The target was a lipocalin-like domain-containing protein from Roseiarcaceae bacterium H3SJ34-1.

Target sequence: MGQDSSLRARFYGTWKLIGVDRMDPASGDKLGAGAVQTGFICYTDESRVMVLICRQEPDGSEPVFTSYAGSWHIEGDAVIHTVEMATRKPWVGTRQVRHFTFEGNRLILTPPTSHDFNHNKITQRSLTWEKVSQAR

Starting nanobody, numbered sequentially along the chain: QVQLQESGGGLVQPGGSLRLSCAASGSTFTVFNSGWYRQVPGKERELVATIFDSGATHFADSARGRFTISRGNAKNTVYLQMNNLKPEDTAVYYCWSDIFSGKLRFTWGQGTQVTVSS

Structure prediction before any mutation:
Amino acid sequence: MGQDSSLRARFYGTWKLIGVDRMDPASGDKLGAGAVQTGFICYTDESRVMVLICRQEPDGSEPVFTSYAGSWHIEGDAVIHTVEMATRKPWVGTRQVRHFTFEGNRLILTPPTSHDFNHNKITQRSLTWEKVSQAR
Amino acid sequence: QVQLQESGGGLVQPGGSLRLSCAASGSTFTVFNSGWYRQVPGKERELVATIFDSGATHFADSARGRFTISRGNAKNTVYLQMNNLKPEDTAVYYCWSDIFSGKLRFTWGQGTQVTVSS
């Protein structure tokens, strides 16, 4: 019970990835569209997190899935995913830190920088998630 | 607030070596990804090397095989070992890090000059 329970409850549920914004943190320039990304993230009141992201390159190659699961908690303005299992072995046992903001029914998560190996650049990405409507 | 401070730059002859250091300091913080950019006057910054939170590394083609990147002091210090230096390596070298201190921020150092000249 070390977290604000009302803020924590805003995370509960299943979220669908609806957008990825990319920028060059060195210059501040917005970057163009990359691979199409879709996915789901689920946060439970039992402090479990499950992430599945599908990345599809514009060249028509087979989609690549990445996934991890573990626990979660809030520290300041970040949500921390402590990874217990992952499709990428080096992620197991790590803390995946995401800055968060809420905008209406959307959750914006910003991970640490990533590397665009094709252009030898670092990029910053903000992922916009929207809570899934329940089926009837 | 967390600040990054580079050190270790200077003048070196072609074929020589330098080791750059970048230390993070401030209130309680955690460092994730770190790396080095360099800039020649009048040109855009060029990514030289990255060390990811996982420990994985990546290098620009111009640096591969000559430079190595590593960490110390619980990831609070990042090092760039530069060997077999060439005149074209002359630049201001900037370290950067993703730093969490209540807020996740991409942070730059102030730069250190490396000059490779006979």

All structures and binding outcomes were computed rather than measured.

The first design combined H58L in CDR2 with W96Q and L104N in CDR3 and was predicted to bind more weakly than the starting nanobody, which was retained. H58 had rested against target H115 and F117, W96 against target I122, and L104 against target P111 and P112. The variant could not be placed reliably. Polar amides may have been poor substitutes at the hydrophobic CDR3 contacts.

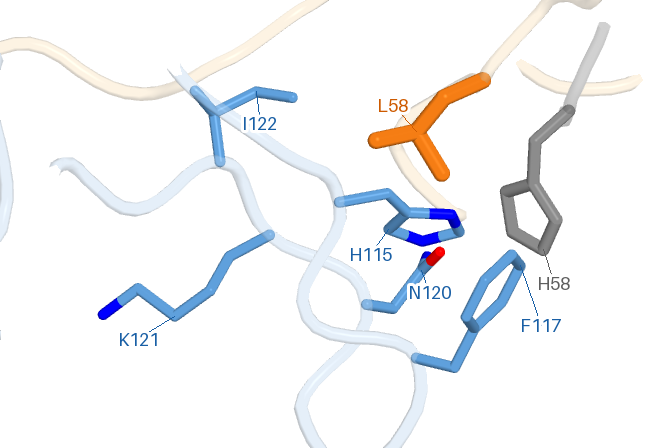
H58L near target H115, F117 and I122, with the old side chain gray, the new one orange and target residues blue. These views use one predicted model apiece and draw its polar contacts as dashes; the text follows the consensus of the predictions, so the two can differ.

With F52M, W96L and D98Y, predicted affinity fell sharply, and no dependable pose emerged. F52 had lain against target H115 and F117, while D98 had hydrogen-bonded to target T113, including its backbone. A bulky tyrosine probably could not reproduce that geometry, although the loss of aromatic rings at 52 and 96 may also have contributed.

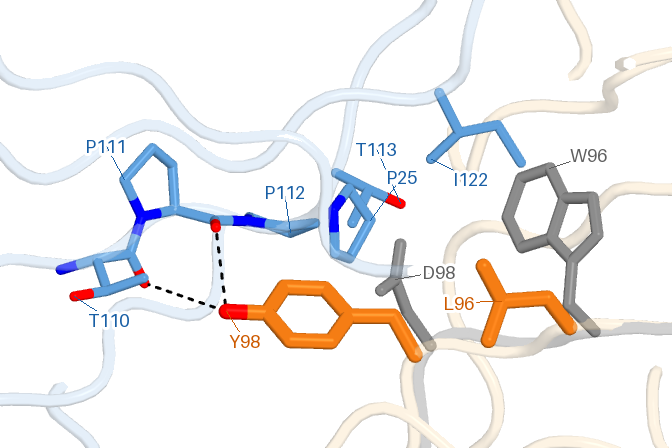
D98Y and W96L near target P112, T113 and I122.

The CDR3 pair G102K and F106L outperformed the starting nanobody in silico and was carried forward. G102 had formed a backbone hydrogen bond with target D77, which K102 only grazed. L106 kept the phenylalanine's contacts with target P25 and T113 but exchanged I122 for Q124. Framework Y37 gained a hydrogen bond to the target I122 backbone, and framework W108 also reached that residue. The smaller leucine may have let the framework settle closer, but neither replacement was tested alone.

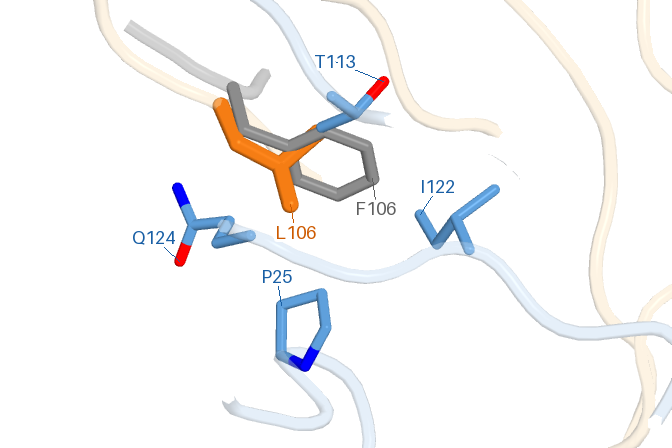
F106L beside target P25, T113, I122 and Q124.

L106E alone was predicted to be highly damaging and was discarded. The leucine had touched target P25, T113 and Q124, whereas the glutamate variant had no trustworthy pose. Since both phenylalanine and leucine had been accommodated, the site appeared to prefer a nonpolar side chain to a charge.

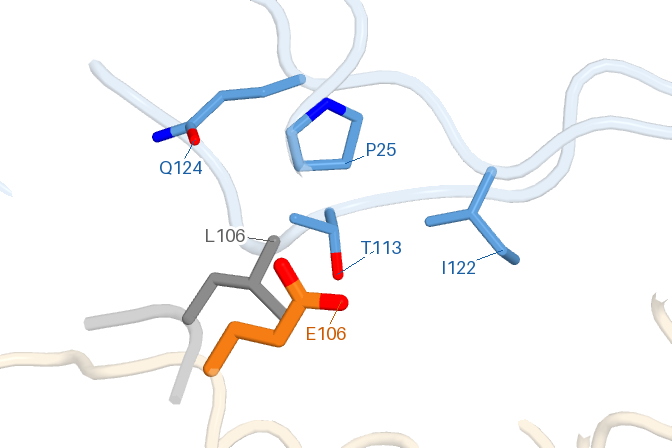
L106E near target P25, T113 and Q124.

F100Y in CDR3 underperformed the best design so far in silico. F100 had contacted target E75 and A78. The tyrosine kept A78 and hydrogen-bonded to the E75 backbone, but this bond perhaps did not repay the cost of removing water from the hydroxyl.

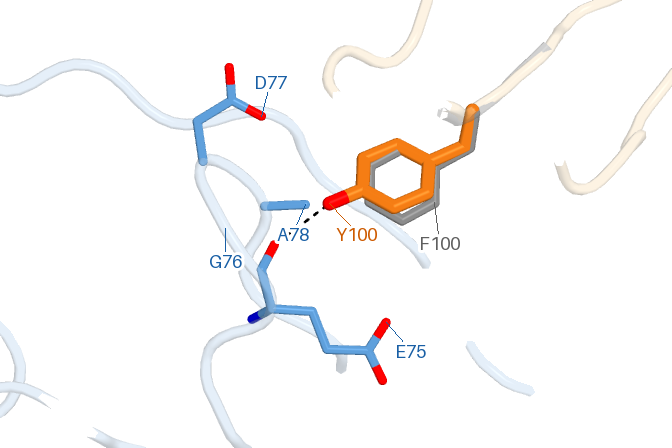
F100Y beside target E75 and A78.

A design carrying N33R in CDR1, F52Y and L104V was predicted to bind much more weakly, and its position on the target was unresolved. N33 had hydrogen-bonded to the target T113 backbone, an arrangement that the long arginine may have disrupted. Effects on the contacts of F52 with target H115 and F117, or of L104 with target P111 and P112, could not be separated from this.

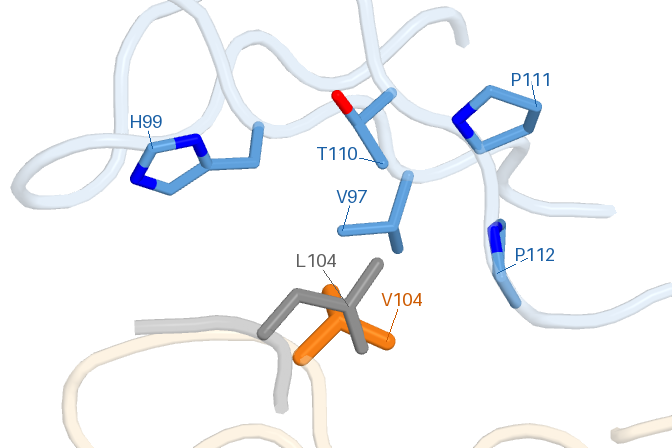
L104V near target P111 and P112.

Predicted affinity rose with F32Y in CDR1, making this the best design so far. The tyrosine preserved the phenylalanine's contact with target V97 and additionally reached P112. No new hydrogen bond appeared, so the gain plausibly came from broader packing in this context.

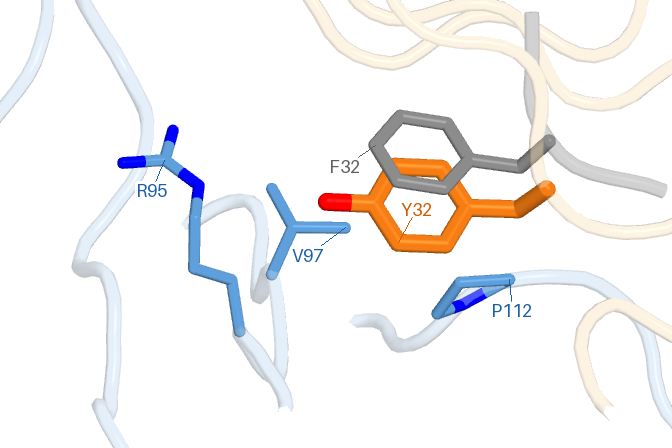
F32Y beside target R95, V97 and P112.

T50D in CDR2 was predicted to be tolerated, leaving the outcome essentially unchanged, and was not adopted. Both threonine and aspartate hydrogen-bonded to target H115. Binder F52 gained target T113 and S114 but lost F117, W96 gained target T113, and framework L47 lost target H115 and I122. These shifts may have offset one another.

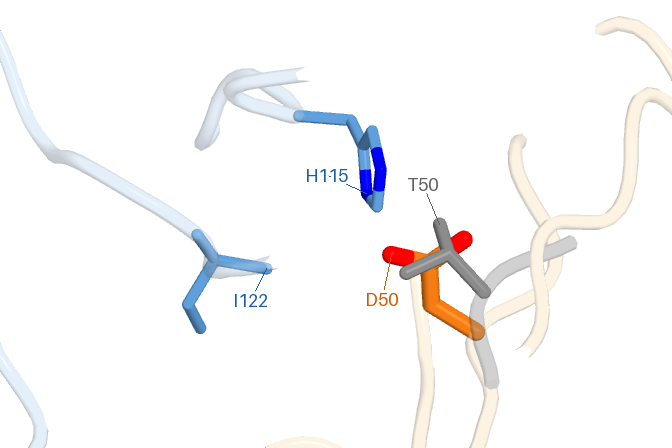
T50D near target H115 and I122.

Together, F100H, K102H and L104W were predicted to be very harmful. H100 only brushed target E75 and A78, where phenylalanine had sat snugly, and H102 remained as peripheral to target G76 and D77 as the lysine. W104 kept the leucine's contacts, by then target V97 and P112, and added H99. Looser packing at 100 or excess bulk at 104 could have been responsible.

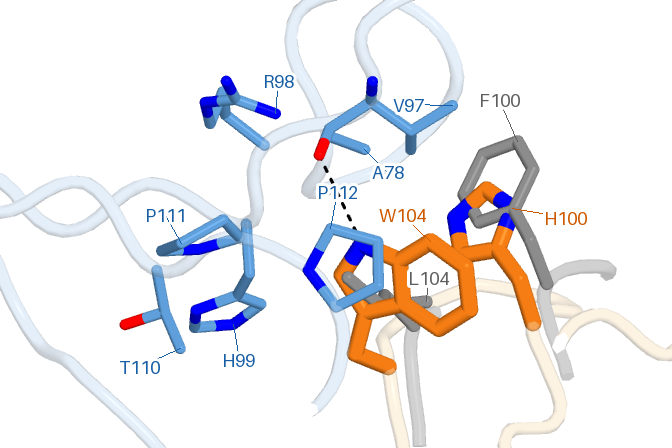
L104W and F100H near target A78, V97, H99 and P112.

The combination of Y32F, F52E and F100L was predicted to bind more tightly and became the best design so far. The restored F32 contacted target R95 and V97 rather than V97 and P112, and L100 preserved contact with target E75 and A78. E52 made no persistent contact, giving up target H115 and F117. In the framework, Y37 exchanged target A26 for K121, and L47 formed a backbone-to-backbone hydrogen bond with target N120. W96 gained target T113, while T50 lost its hydrogen bond to target H115 and L104 left target P112. The benefit may have reflected this overall reseating, and it did not show that reversing F32Y was itself helpful.

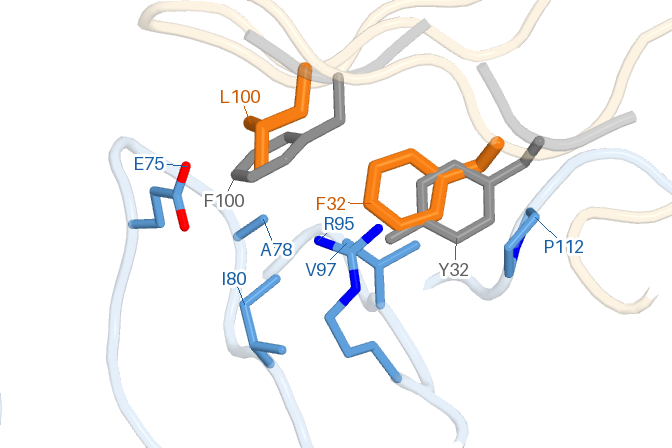
F100L and Y32F near target E75, A78, R95 and V97.

T30H and F32W in CDR1, with D53L in CDR2, underperformed badly in silico. Positions 30 and 53 stayed at the fringe near target R95, with H30 also skimming target E75. W32 added target I80 to R95 and V97, but binder R105 lost its salt bridge with target D77. The larger ring may have displaced CDR3, although its effect was not isolated.

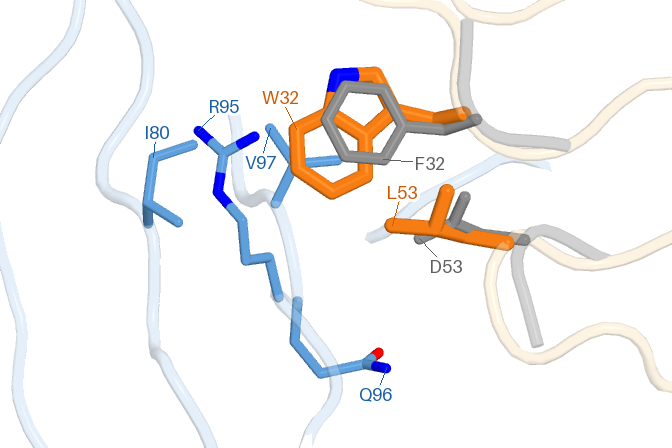
F32W and D53L near target I80, R95 and V97.

Predicted affinity dropped steeply with N33G and L104D, and no credible pose was obtained. N33 had touched target P112 and bonded to the T113 backbone. L104 had lain against target A78, V97 and H99, with its backbone hydrogen-bonded to target D77. Glycine removed a bonding side chain, while aspartate brought charge to a largely nonpolar patch near an acidic residue. Either could have been costly.

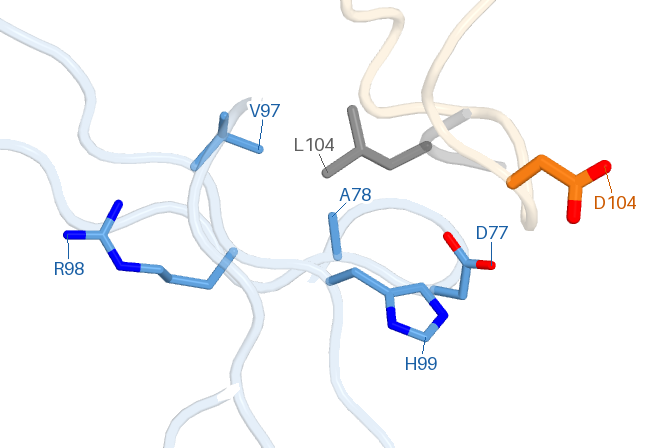
L104D near target D77, A78, V97 and H99, with the variant laid onto the earlier design's pose.

F32V on its own was predicted to weaken binding greatly. Valine kept target V97 and reached P112 but lost R95. Binder L104 also lost target A78, and the salt bridge from R105 to target D77 disappeared. Tyrosine had touched the same target residues as valine with a favorable result, suggesting that ring size and shape mattered, perhaps by supporting CDR3.

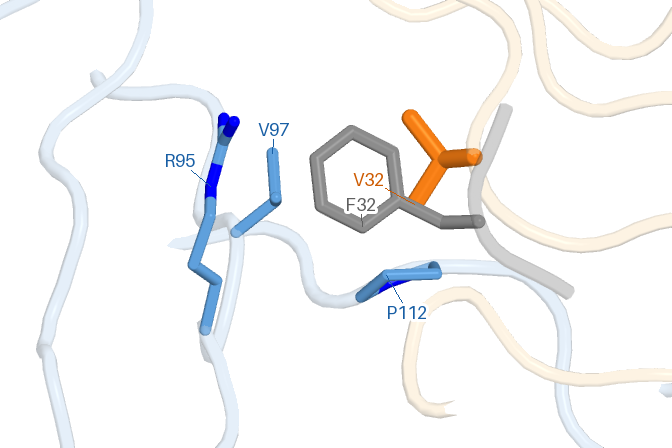
F32V beside target R95, V97 and P112.

The design with D53S, L100Y and L104A was predicted to bind far more weakly. S53 lost the aspartate's marginal contact with target R95. Y100 retained target E75 and A78 and hydrogen-bonded to the E75 and G76 backbone. However, A104 held none of the leucine's contacts, and R105 again lost target D77. Uncovering the patch around target V97 probably contributed, as may tyrosine at 100, which had already been unfavorable alone.

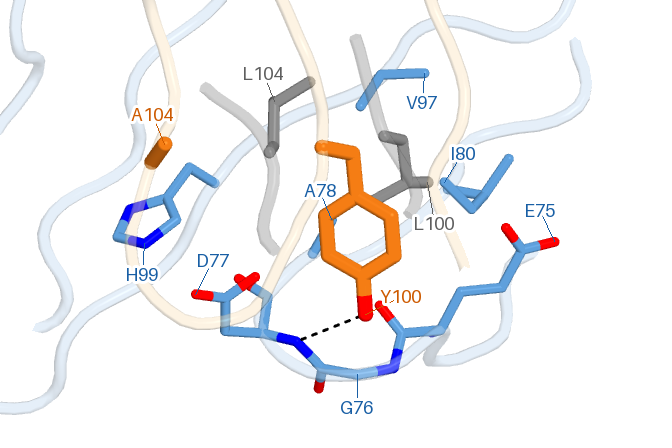
L100Y and L104A near target E75, G76, A78, V97 and H99.

T50Y, D98I and L100H were jointly predicted to be severely damaging, leaving the binding mode undetermined. T50 had sat against target H115 and F117, and L100 against target E75 and A78. Isoleucine could not supply the side-chain hydrogen bonding of D98 to target T113, a plausible cause, though crowding at 50 or polarity at 100 remained possible.

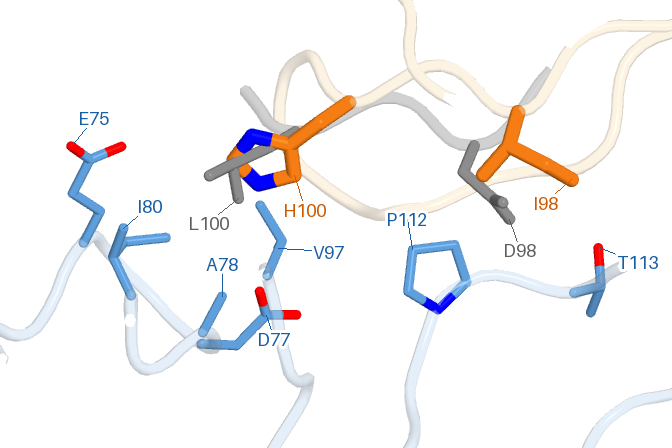
D98I and L100H near target E75, A78, P112 and T113.

With D53T, W96Y and L104E, predicted affinity fell substantially and the pose shifted. T53 had no lasting target contact, and Y96 kept target I122 but lost T113. E104 left the leucine's patch and made a backbone hydrogen bond to target Q124. Binder Y37 regained target A26 but lost K121 and its bond to I122, and L47 lost its backbone pairing with target N120. An acid at 104 may have been incompatible with the earlier seating.

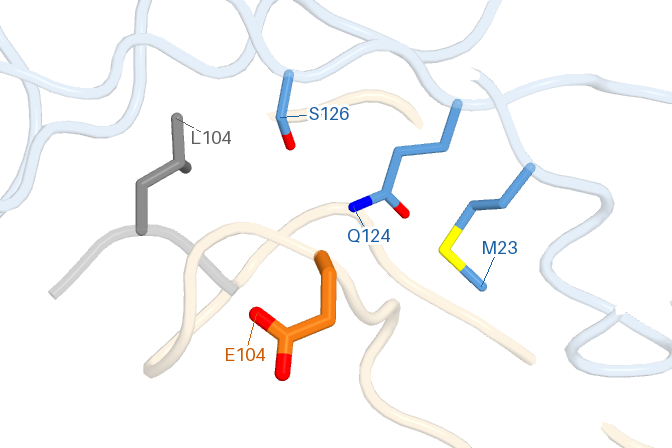
L104E near target M23, Q124 and S126, with the old binder laid onto the new pose.

The best design overall carried F52E, F100L, G102K and F106L, with F32 restored. It was predicted to bind much more tightly than the starting nanobody, with a confidently modelled interface.

Final sequence: QVQLQESGGGLVQPGGSLRLSCAASGSTFTVFNSGWYRQVPGKERELVATIEDSGATHFADSARGRFTISRGNAKNTVYLQMNNLKPEDTAVYYCWSDILSKKLRLTWGQGTQVTVSS

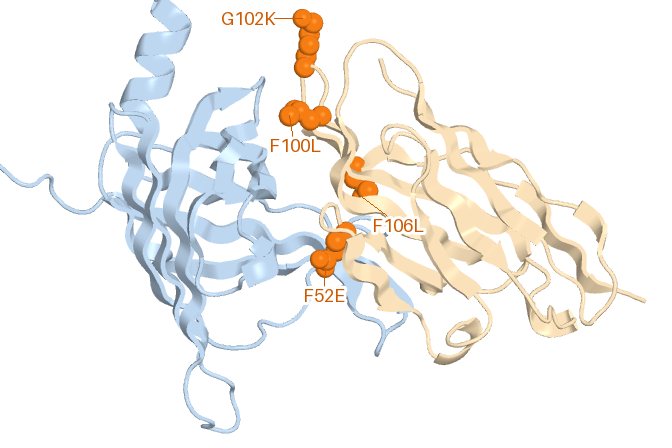
The final complex, with the target pale blue, the binder pale orange and side chains that differ from the start as orange spheres.

Overall, the predictions favored nonpolar packing anchored by hydrogen bonds to the target backbone. Binder position 32 suited phenylalanine or tyrosine against target V97. Leucine served at 100 against target E75 and A78, at 104 against A78, V97 and H99, and at 106 against P25. Binder N33 and D98 supplied short polar side chains for target T113, and R105 paired with target D77. Binder Y37, L47, W96 and W108 gathered around target I122, while L47, T50 and H58 covered target H115 and F117. Position 52 did not need a ring.

The clearest replacements to avoid, each unfavorable alone in silico, were valine at 32, tyrosine at 100 and glutamate at 106. Every design that altered N33, W96, D98 or L104 also underperformed, but always alongside other replacements, so the case for preserving each was less certain.